The target is a DUF806 family protein from Lactobacillaceae, with the sequence: MKISIIELIGNQLSKLFPTVPIYRENQREGFKEPSFFVEKITSKIQPGMFDIQLRKYSYQIIYFPDPQQPKTDMEIVEETLLDSFVDLIDFATIRNREFNQSEDNTLQFTFEVWIRVHKFDSTIKQQRIDIKEEY

The starting binder is a nanobody (VHH) of 119 residues: DVQLVESGGGLVQAGGSLRLSCAASGFTLSDYNMYWGRQAPGKGREWVSGISADGSETAYASSVKGRFTISRDNAKNTLYLQMNNLKPEDTALYYCAKNNLSSGISVYWGQGTQVTVSS

Co-folded model of the target and the binder:
Amino acid sequence: MKISIIELIGNQLSKLFPTVPIYRENQREGFKEPSFFVEKITSKIQPGMFDIQLRKYSYQIIYFPDPQQPKTDMEIVEETLLDSFVDLIDFATIRNREFNQSEDNTLQFTFEVWIRVHKFDSTIKQQRIDIKEEY
Amino acid sequence: DVQLVESGGGLVQAGGSLRLSCAASGFTLSDYNMYWGRQAPGKGREWVSGISADGSETAYASSVKGRFTISRDNAKNTLYLQMNNLKPEDTALYYCAKNNLSSGISVYWGQGTQVTVSS
């Protein structure tokens, strides 16, 4: 069974921020603010030994804050994500978490998911990747 | 197969009250966070209120806070918006909405119910 990483991200966001709508891709209809937008940015593939392939996926979560209190709202959301969005629960640890507040009053959160895939098994069985020296 | 049907709109004088209902079918309401939005003529859709799946968290736009109350009855698969102390600027088509988790994260909308507040 194939697992949708964006769906996992959306489900975790919806539990942390249940009153805020979450969008992906080319959603043109809906509320502008407050909202989350989730997208995949890159896929990198490192061939490994013995039919093992390491896939590194980068994702971005963009938060469009409450227009009445955008700086305060973004600070609260950032702290919540820092404290509580440290893995994809029951799937994978996330890596290289970075936050940036733009001049357009958006909070941008980027991170990576690392997945080992066996060449002869099209079903991804995710193991948590513990790369201590990279923190 | 997913449907959201809003009802309870109408014409009301300023200062009055209305209770909107949103009947959900094709999904179990208690599994989803739900939202109310509105659209005045010639304007975009404005977020009005949101409520968590279990009802424990609610949020409101500043323009309606203290006057509107979102609630849900998961046994009846129905979402509500109690609107008190209505003002002419509350005149709009009101929609309920949910995110769709299975095809990506997007919002499903009902057809809406018209609320008109006269001076």
């Amino acid at each position: 069974m194939k697992i949708s990483i964006i769906e996992l991200i959306g489900n975790q966001l919806s539990k942390l921020f249940p009153t805020v709508p979450i969008y992906r891709e080319n959603q043109r209809e809906g509320f502008k603010e407050p909202s989350f937008f989730v997208e995949k940015i890159t896929s990198k593939i490192q061939p490994g030994m013995f039919d093992i392939q390491l896939r590194k996926y980068s994702y971005q979560i963009i938060y469009f804050p409450d227009p009445q209190q955008p700086k305060t709202d973004m600070e609260i959301v950032e702290e919540t994500l820092l404290d509580s969005f440290v893995d994809l629960i029951d799937f994978a640890t996330i890596r290289n978490r970075e936050f940036n507040q733009s001049e357009d009053n958006t909070l941008q959160f980027t991170f990576e998911v690392w997945i080992r895939v066996h060449k002869f098994d099209s079903t991804i069985k995710q193991q948590r990747i513990d790369i201590k020296e990279e923190y | 197969d997913v449907q959201l049907v809003e009802s309870g709109g109408g014409l009301v004088q300023a200062g009055g009250s209305l209770r909107l209902s949103c009947a959900a079918s094709g999904f179990t309401l208690s599994d989803y966070n739900m939202y109310w939005g509105r659209q005045a003529p010639g304007k975009g859709r404005e977020w009005v209120s949101g409520i968590s799946a279990d009802g424990s968290e609610t949020a409101y736009a500043s323009s309606v806070k203290g006057r509107f109350t979102i609630s849900r009855d998961n046994a009846k698969n129905t979402l509500y918006l109690q609107m008190n102390n209505l003002k002419p600027e509350d005149t709009a088509l009101y929609y309920c909405a949910k995110n769709n988790l299975s095809s990506g994260i997007s919002v499903y909308w009902g057809q809406g119910t018209q609320v008109t507040v006269s001076s």

Numbering is sequential along each chain, not by an antibody scheme. The site spans a target helix bearing Ser14, a loop from Pro18 to Pro21, a strand beginning at Ile22 and a further loop around Phe31. Initially, binder Asn33, Tyr35 and Asn99 hydrogen-bond to the target backbone, while framework Trp47 and Trp109 lie against target Phe31. All structures and binding outcomes here are computed rather than measured.

## Design 1: E57V and S103K

The predicted interaction of the E57V/S103K variant gains strength over the starting design. In CDR2, Val57 keeps the glutamate's contact with target Pro18 while shedding its charge. In CDR3, Ser103 only grazes target Arg24, whereas Lys103 hydrogen-bonds through its backbone to target Glu7. Binder Trp47 and Ala97 also gain contacts with target Pro21 and Phe31, respectively. Either substitution could be responsible, and both pass into the current lead.

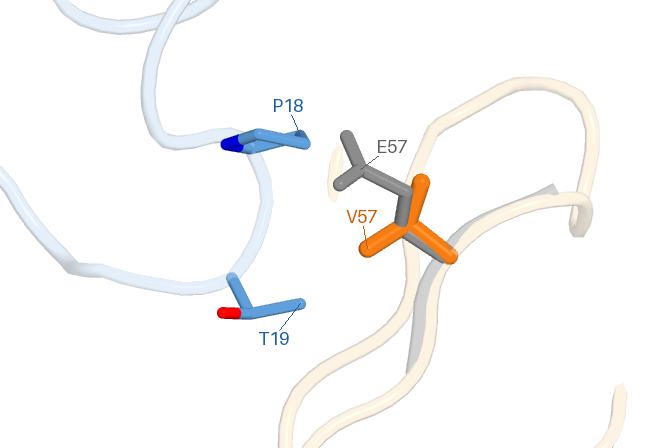
E57V near target Pro18 and Thr19, with the old side chain gray, the new one orange and target residues blue. Dashes in these pictures mark polar contacts in a single prediction; the text follows the consensus of the predictions, so the two can differ.

## Design 2: N33H

N33H has a large predicted cost for complex formation. In CDR1, Asn33 hydrogen-bonds to the backbone of target Ser14 and Pro18 and rests against that proline; with histidine, the binder cannot be placed reliably. The bulkier ring probably cannot reproduce the amide's bonding geometry.

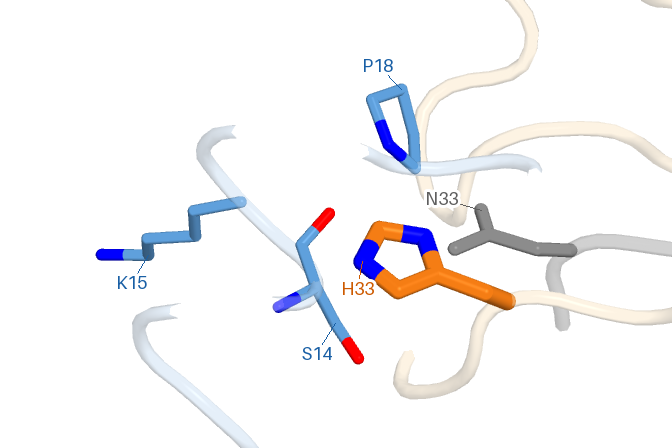
N33H beside target Ser14, Lys15 and Pro18.

## Design 3: Y35N

The Y35N variant's modelled binding falls far short of the current lead's. Tyr35, in CDR1, lies across target Thr19, Val20, Pro21 and Phe31, and the variant has no dependable binding arrangement. Asparagine is probably too small and polar to cover this largely nonpolar patch.

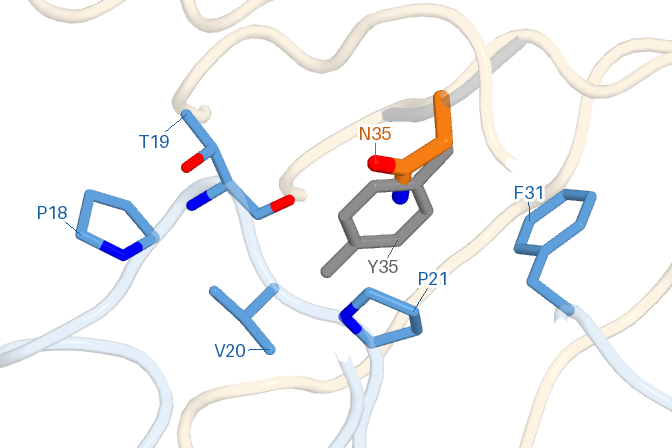
Y35N superimposed on the earlier pose, with target Pro18 to Pro21 and Phe31.

## Design 4: S102I and G104P

With S102I and G104P, expected binding is greatly diminished. Binder Ser102 and Gly104 only brush target Glu7 and Arg24, respectively, so lost contacts hardly explain why the variant's placement becomes uncertain. Proline may restrict the CDR3 backbone, or isoleucine may crowd the loop, but their effects cannot be separated.

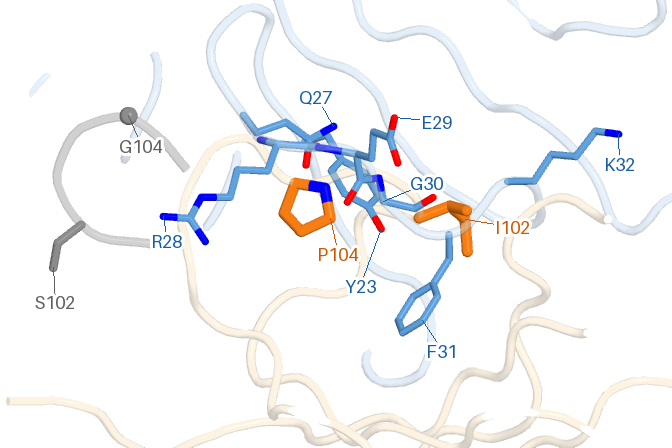
S102I and G104P overlaid on the earlier pose, with target Tyr23 and Gln27 to Lys32.

## Design 5: N99D

The N99D variant's computed interaction loses much strength against the current lead. Asn99, in CDR3, contacts target Pro21 and Ile22 and hydrogen-bonds to the Ile22 backbone, whereas Asp99 merely skims target Ser14. Aspartate is similar in size, which suggests that the loss comes from removing the amide's hydrogen-bond donor or burying a charge.

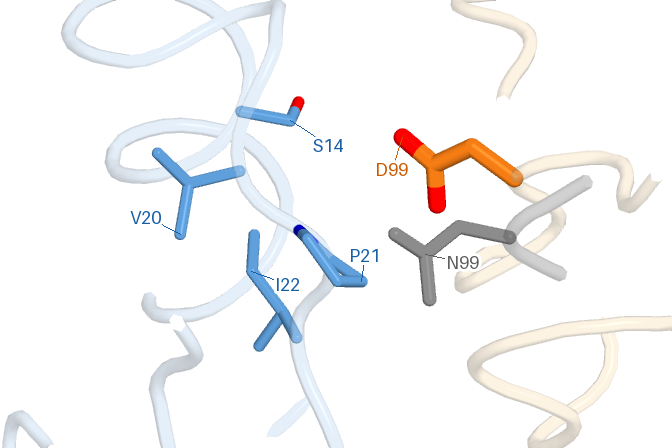
N99D with target Ser14, Val20, Pro21 and Ile22.

## Design 6: N99M and G104E

For N99M with G104E, the predicted consequence for complex formation is a large loss. No trustworthy complex emerges. Methionine cannot supply the side-chain hydrogen bond from binder Asn99 to target Ile22, although replacing the flexible Gly104, at the fringe of target Arg24, may also contribute.

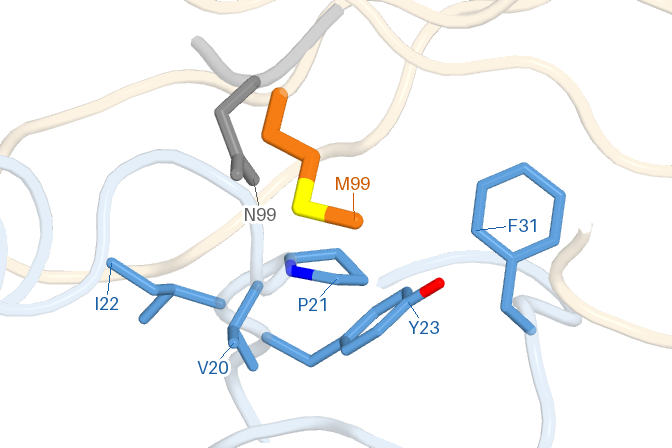
N99M laid onto the earlier pose, with target Val20 to Tyr23 and Phe31.

## Design 7: L101F

The L101F variant outperforms the current lead in modelled binding. In CDR3, Leu101 contacts only target Gly10, while Phe101 also reaches Asn11, Ser14 and Ile22. Glycine leaves the helix surface open, which plausibly suits a broad, flat ring. Binder Gly104 gains a backbone hydrogen bond to target Glu7, and binder Ile105 now meets Gly10. L101F joins the current lead.

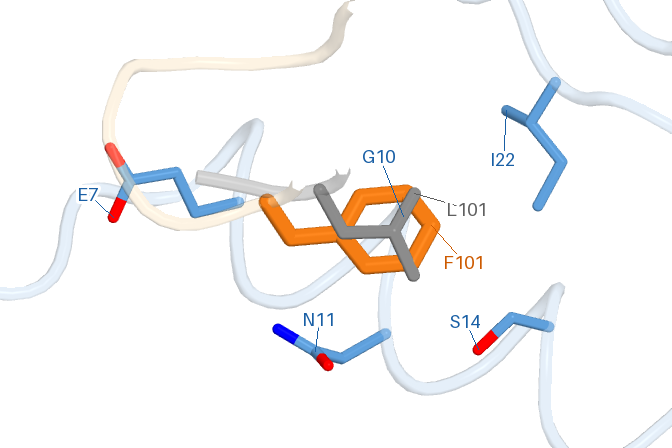
L101F with target Glu7, Gly10, Asn11, Ser14 and Ile22.

## Design 8: N33R and Y35L

In the N33R/Y35L mutant, predicted binding is sharply diminished. In the current lead, Asn33 hydrogen-bonds to the target backbone at Ser14 and Pro18, and Tyr35 does so at Val20; the variant finds no convincing orientation. Arginine may be too long, and leucine lacks both ring and hydroxyl, so either could be at fault.

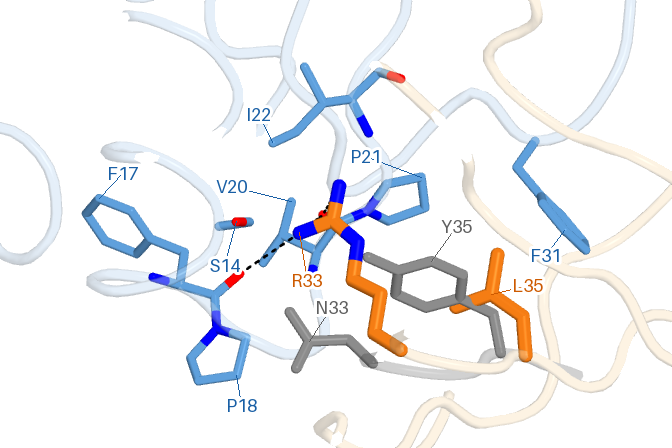
N33R and Y35L near target Ser14, Pro18, Val20, Pro21 and Phe31.

## Design 9: Y35I and G50T

The interaction made by the Y35I/G50T variant is predicted to be far weaker than the current lead's. Its geometry is unresolved. Isoleucine is hydrophobic but cannot reproduce the tyrosine's hydrogen bond to target Val20. Binder Gly50 scarcely meets target Thr19, yet a side chain there might crowd its neighbours.

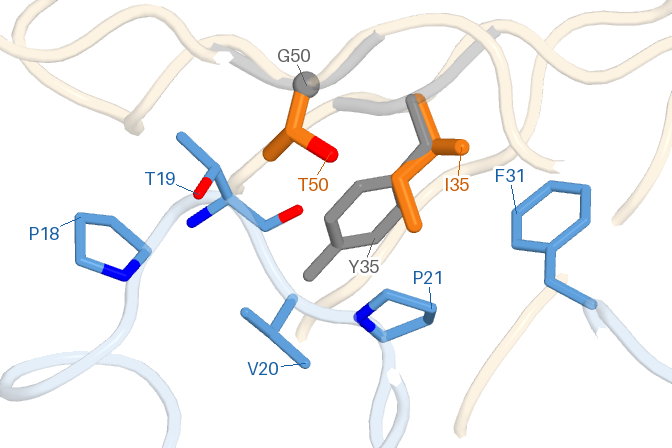
Y35I and G50T superimposed on the earlier pose, with target Pro18 to Pro21 and Phe31.

## Design 10: Y35A and T58Q

Y35A and T58Q together bring a large computed loss in complex formation. The binder again lacks a reliable placement. Alanine removes the ring that spans target Thr19 to Pro21 and Phe31, whereas binder Thr58 only grazes Thr19. Given Y35N, position 35 is the likelier cause, though this design does not isolate it.

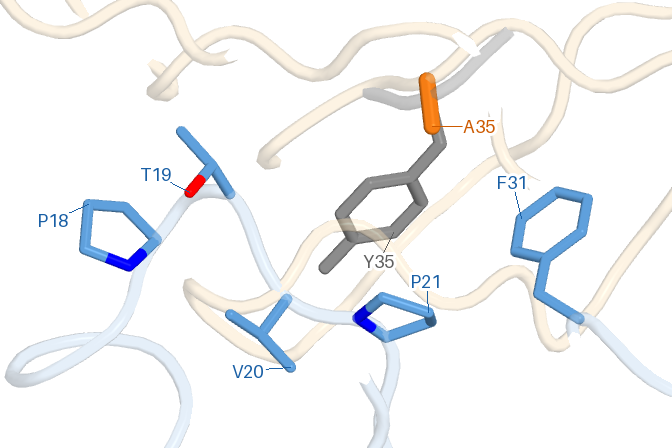
Y35A overlaid on the earlier pose, with target Pro18 to Pro21 and Phe31.

## Design 11: S52K

The S52K variant's expected binding underperforms the current lead's by a wide margin. Ser52, in CDR2, sits against target Pro18, and with lysine no credible complex is obtained. A long, charged side chain probably fits poorly so close to the proline.

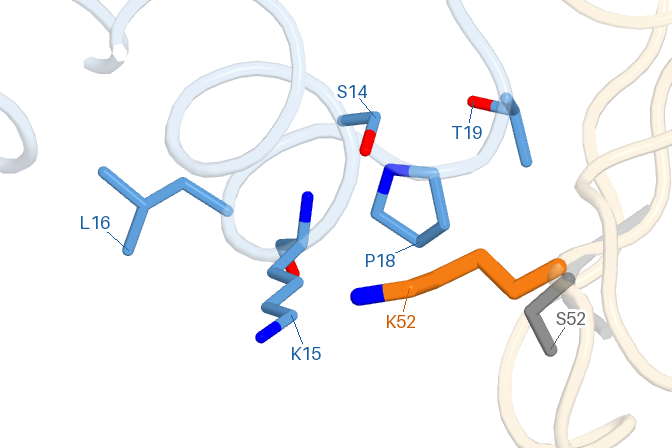
S52K laid onto the earlier pose, near target Ser14, Lys15, Pro18 and Thr19.

## Design 12: I105F

With I105F, predicted binding is diminished. Ile105, in CDR3, nestles between helix and strands against target Ile6, Gly10, Ile22, Tyr23 and Val38. Phe105 keeps these partners and adds target Glu7 and Arg24. Wider contact need not mean a better fit: the added partners are charged, and the ring may be too large for the hydrophobic patch.

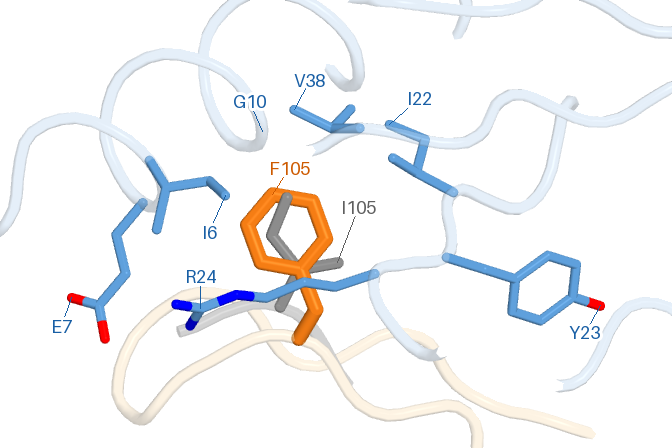
I105F among target Ile6, Glu7, Gly10, Ile22 to Arg24 and Val38.

## Design 13: I51R

The I51R variant's modelled interaction loses strength against the current lead. Both residues at this CDR2 position make only marginal contact with target Pro18 and Thr19, so the contacts do not explain the result.

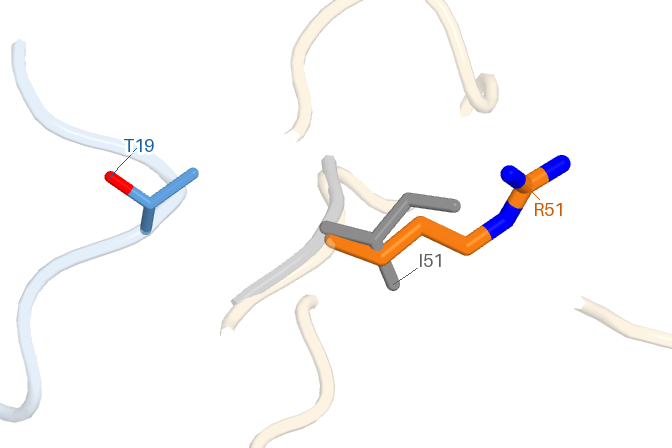
I51R near target Thr19.

## Design 14: I105M

The predicted consequence of I105M for complex formation is a loss. Met105 gives up the isoleucine's hydrophobic contacts and only brushes target Arg24, while binder Gly104 loses its backbone hydrogen bond to target Glu7. A flexible, unbranched side chain may anchor the loop less well.

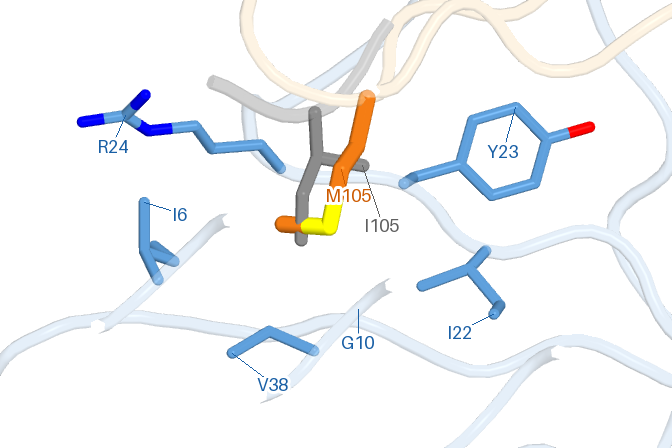
I105M with target Ile6, Gly10, Ile22 to Arg24 and Val38.

## Design 15: S52P

In computed binding, the S52P variant falls far below the current lead. Where binder Ser52 meets target Pro18, proline leaves the complex poorly defined, perhaps by distorting the CDR2 backbone. Together with S52K, this suggests a need for a small residue without proline's constraints.

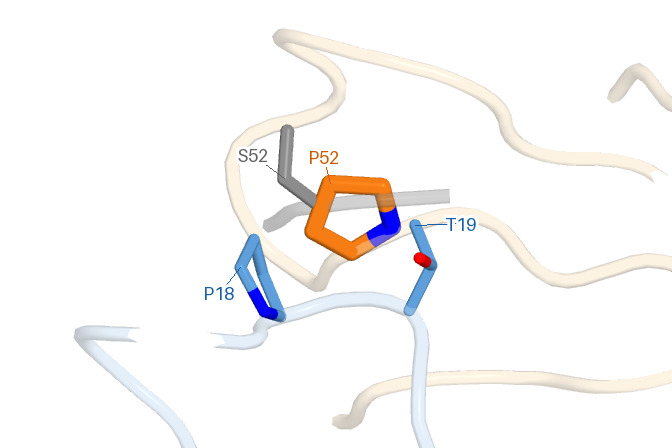
S52P beside target Pro18 and Thr19.

## Design 16: I105S

In the I105S mutant, expected binding is reduced. Ser105 leaves the hydrophobic patch and only skims target Gln27. Binder Phe101 trades target Asn11 and Ser14 for Ile6, Glu7 and Tyr23, and binder Asn99 loses its packing against target Ile22. CDR3 appears to rearrange around the vacancy without fully compensating.

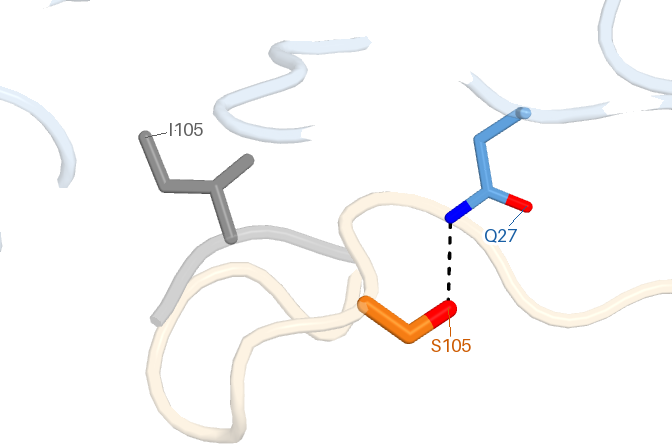
I105S near target Gln27, with the old binder laid onto the new pose.

## What the predictions favor

The best design overall carries E57V, L101F and S103K, and is predicted to bind far better than the start, with a confidently modelled interface.

Its sequence is: DVQLVESGGGLVQAGGSLRLSCAASGFTLSDYNMYWGRQAPGKGREWVSGISADGSVTAYASSVKGRFTISRDNAKNTLYLQMNNLKPEDTALYYCAKNNFSKGISVYWGQGTQVTVSS

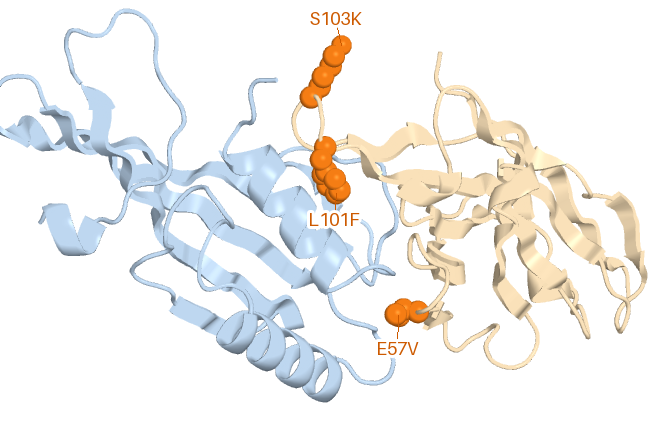
The final complex, with the target pale blue, the binder pale orange and the side chains that differ from the start as orange spheres.

The predictions favor a binder that hydrogen-bonds to the target's exposed backbone between Ser14 and Ile22. This calls for neutral amides at binder positions 33 and 99, and a tyrosine at 35 that also covers target Pro21 and Phe31, supported by framework Trp47 and Trp109. Beside target Pro18, a small serine is preferred at binder position 52.

Along the target helix, the favored CDR3 has an aromatic ring at 101, a branched isoleucine at 105 and backbone hydrogen bonds from 103 and 104 to target Glu7. Binder Val57 and Lys103 are supported only as a pair.

The predictions most strongly disfavor replacing binder Asn33, Tyr35, Ser52 or Asn99, even with a near match such as aspartate at 99, and likewise combining S102I with G104P. Arginine at 51, and a larger, more flexible or smaller polar side chain at 105, carry a lesser but clear predicted cost.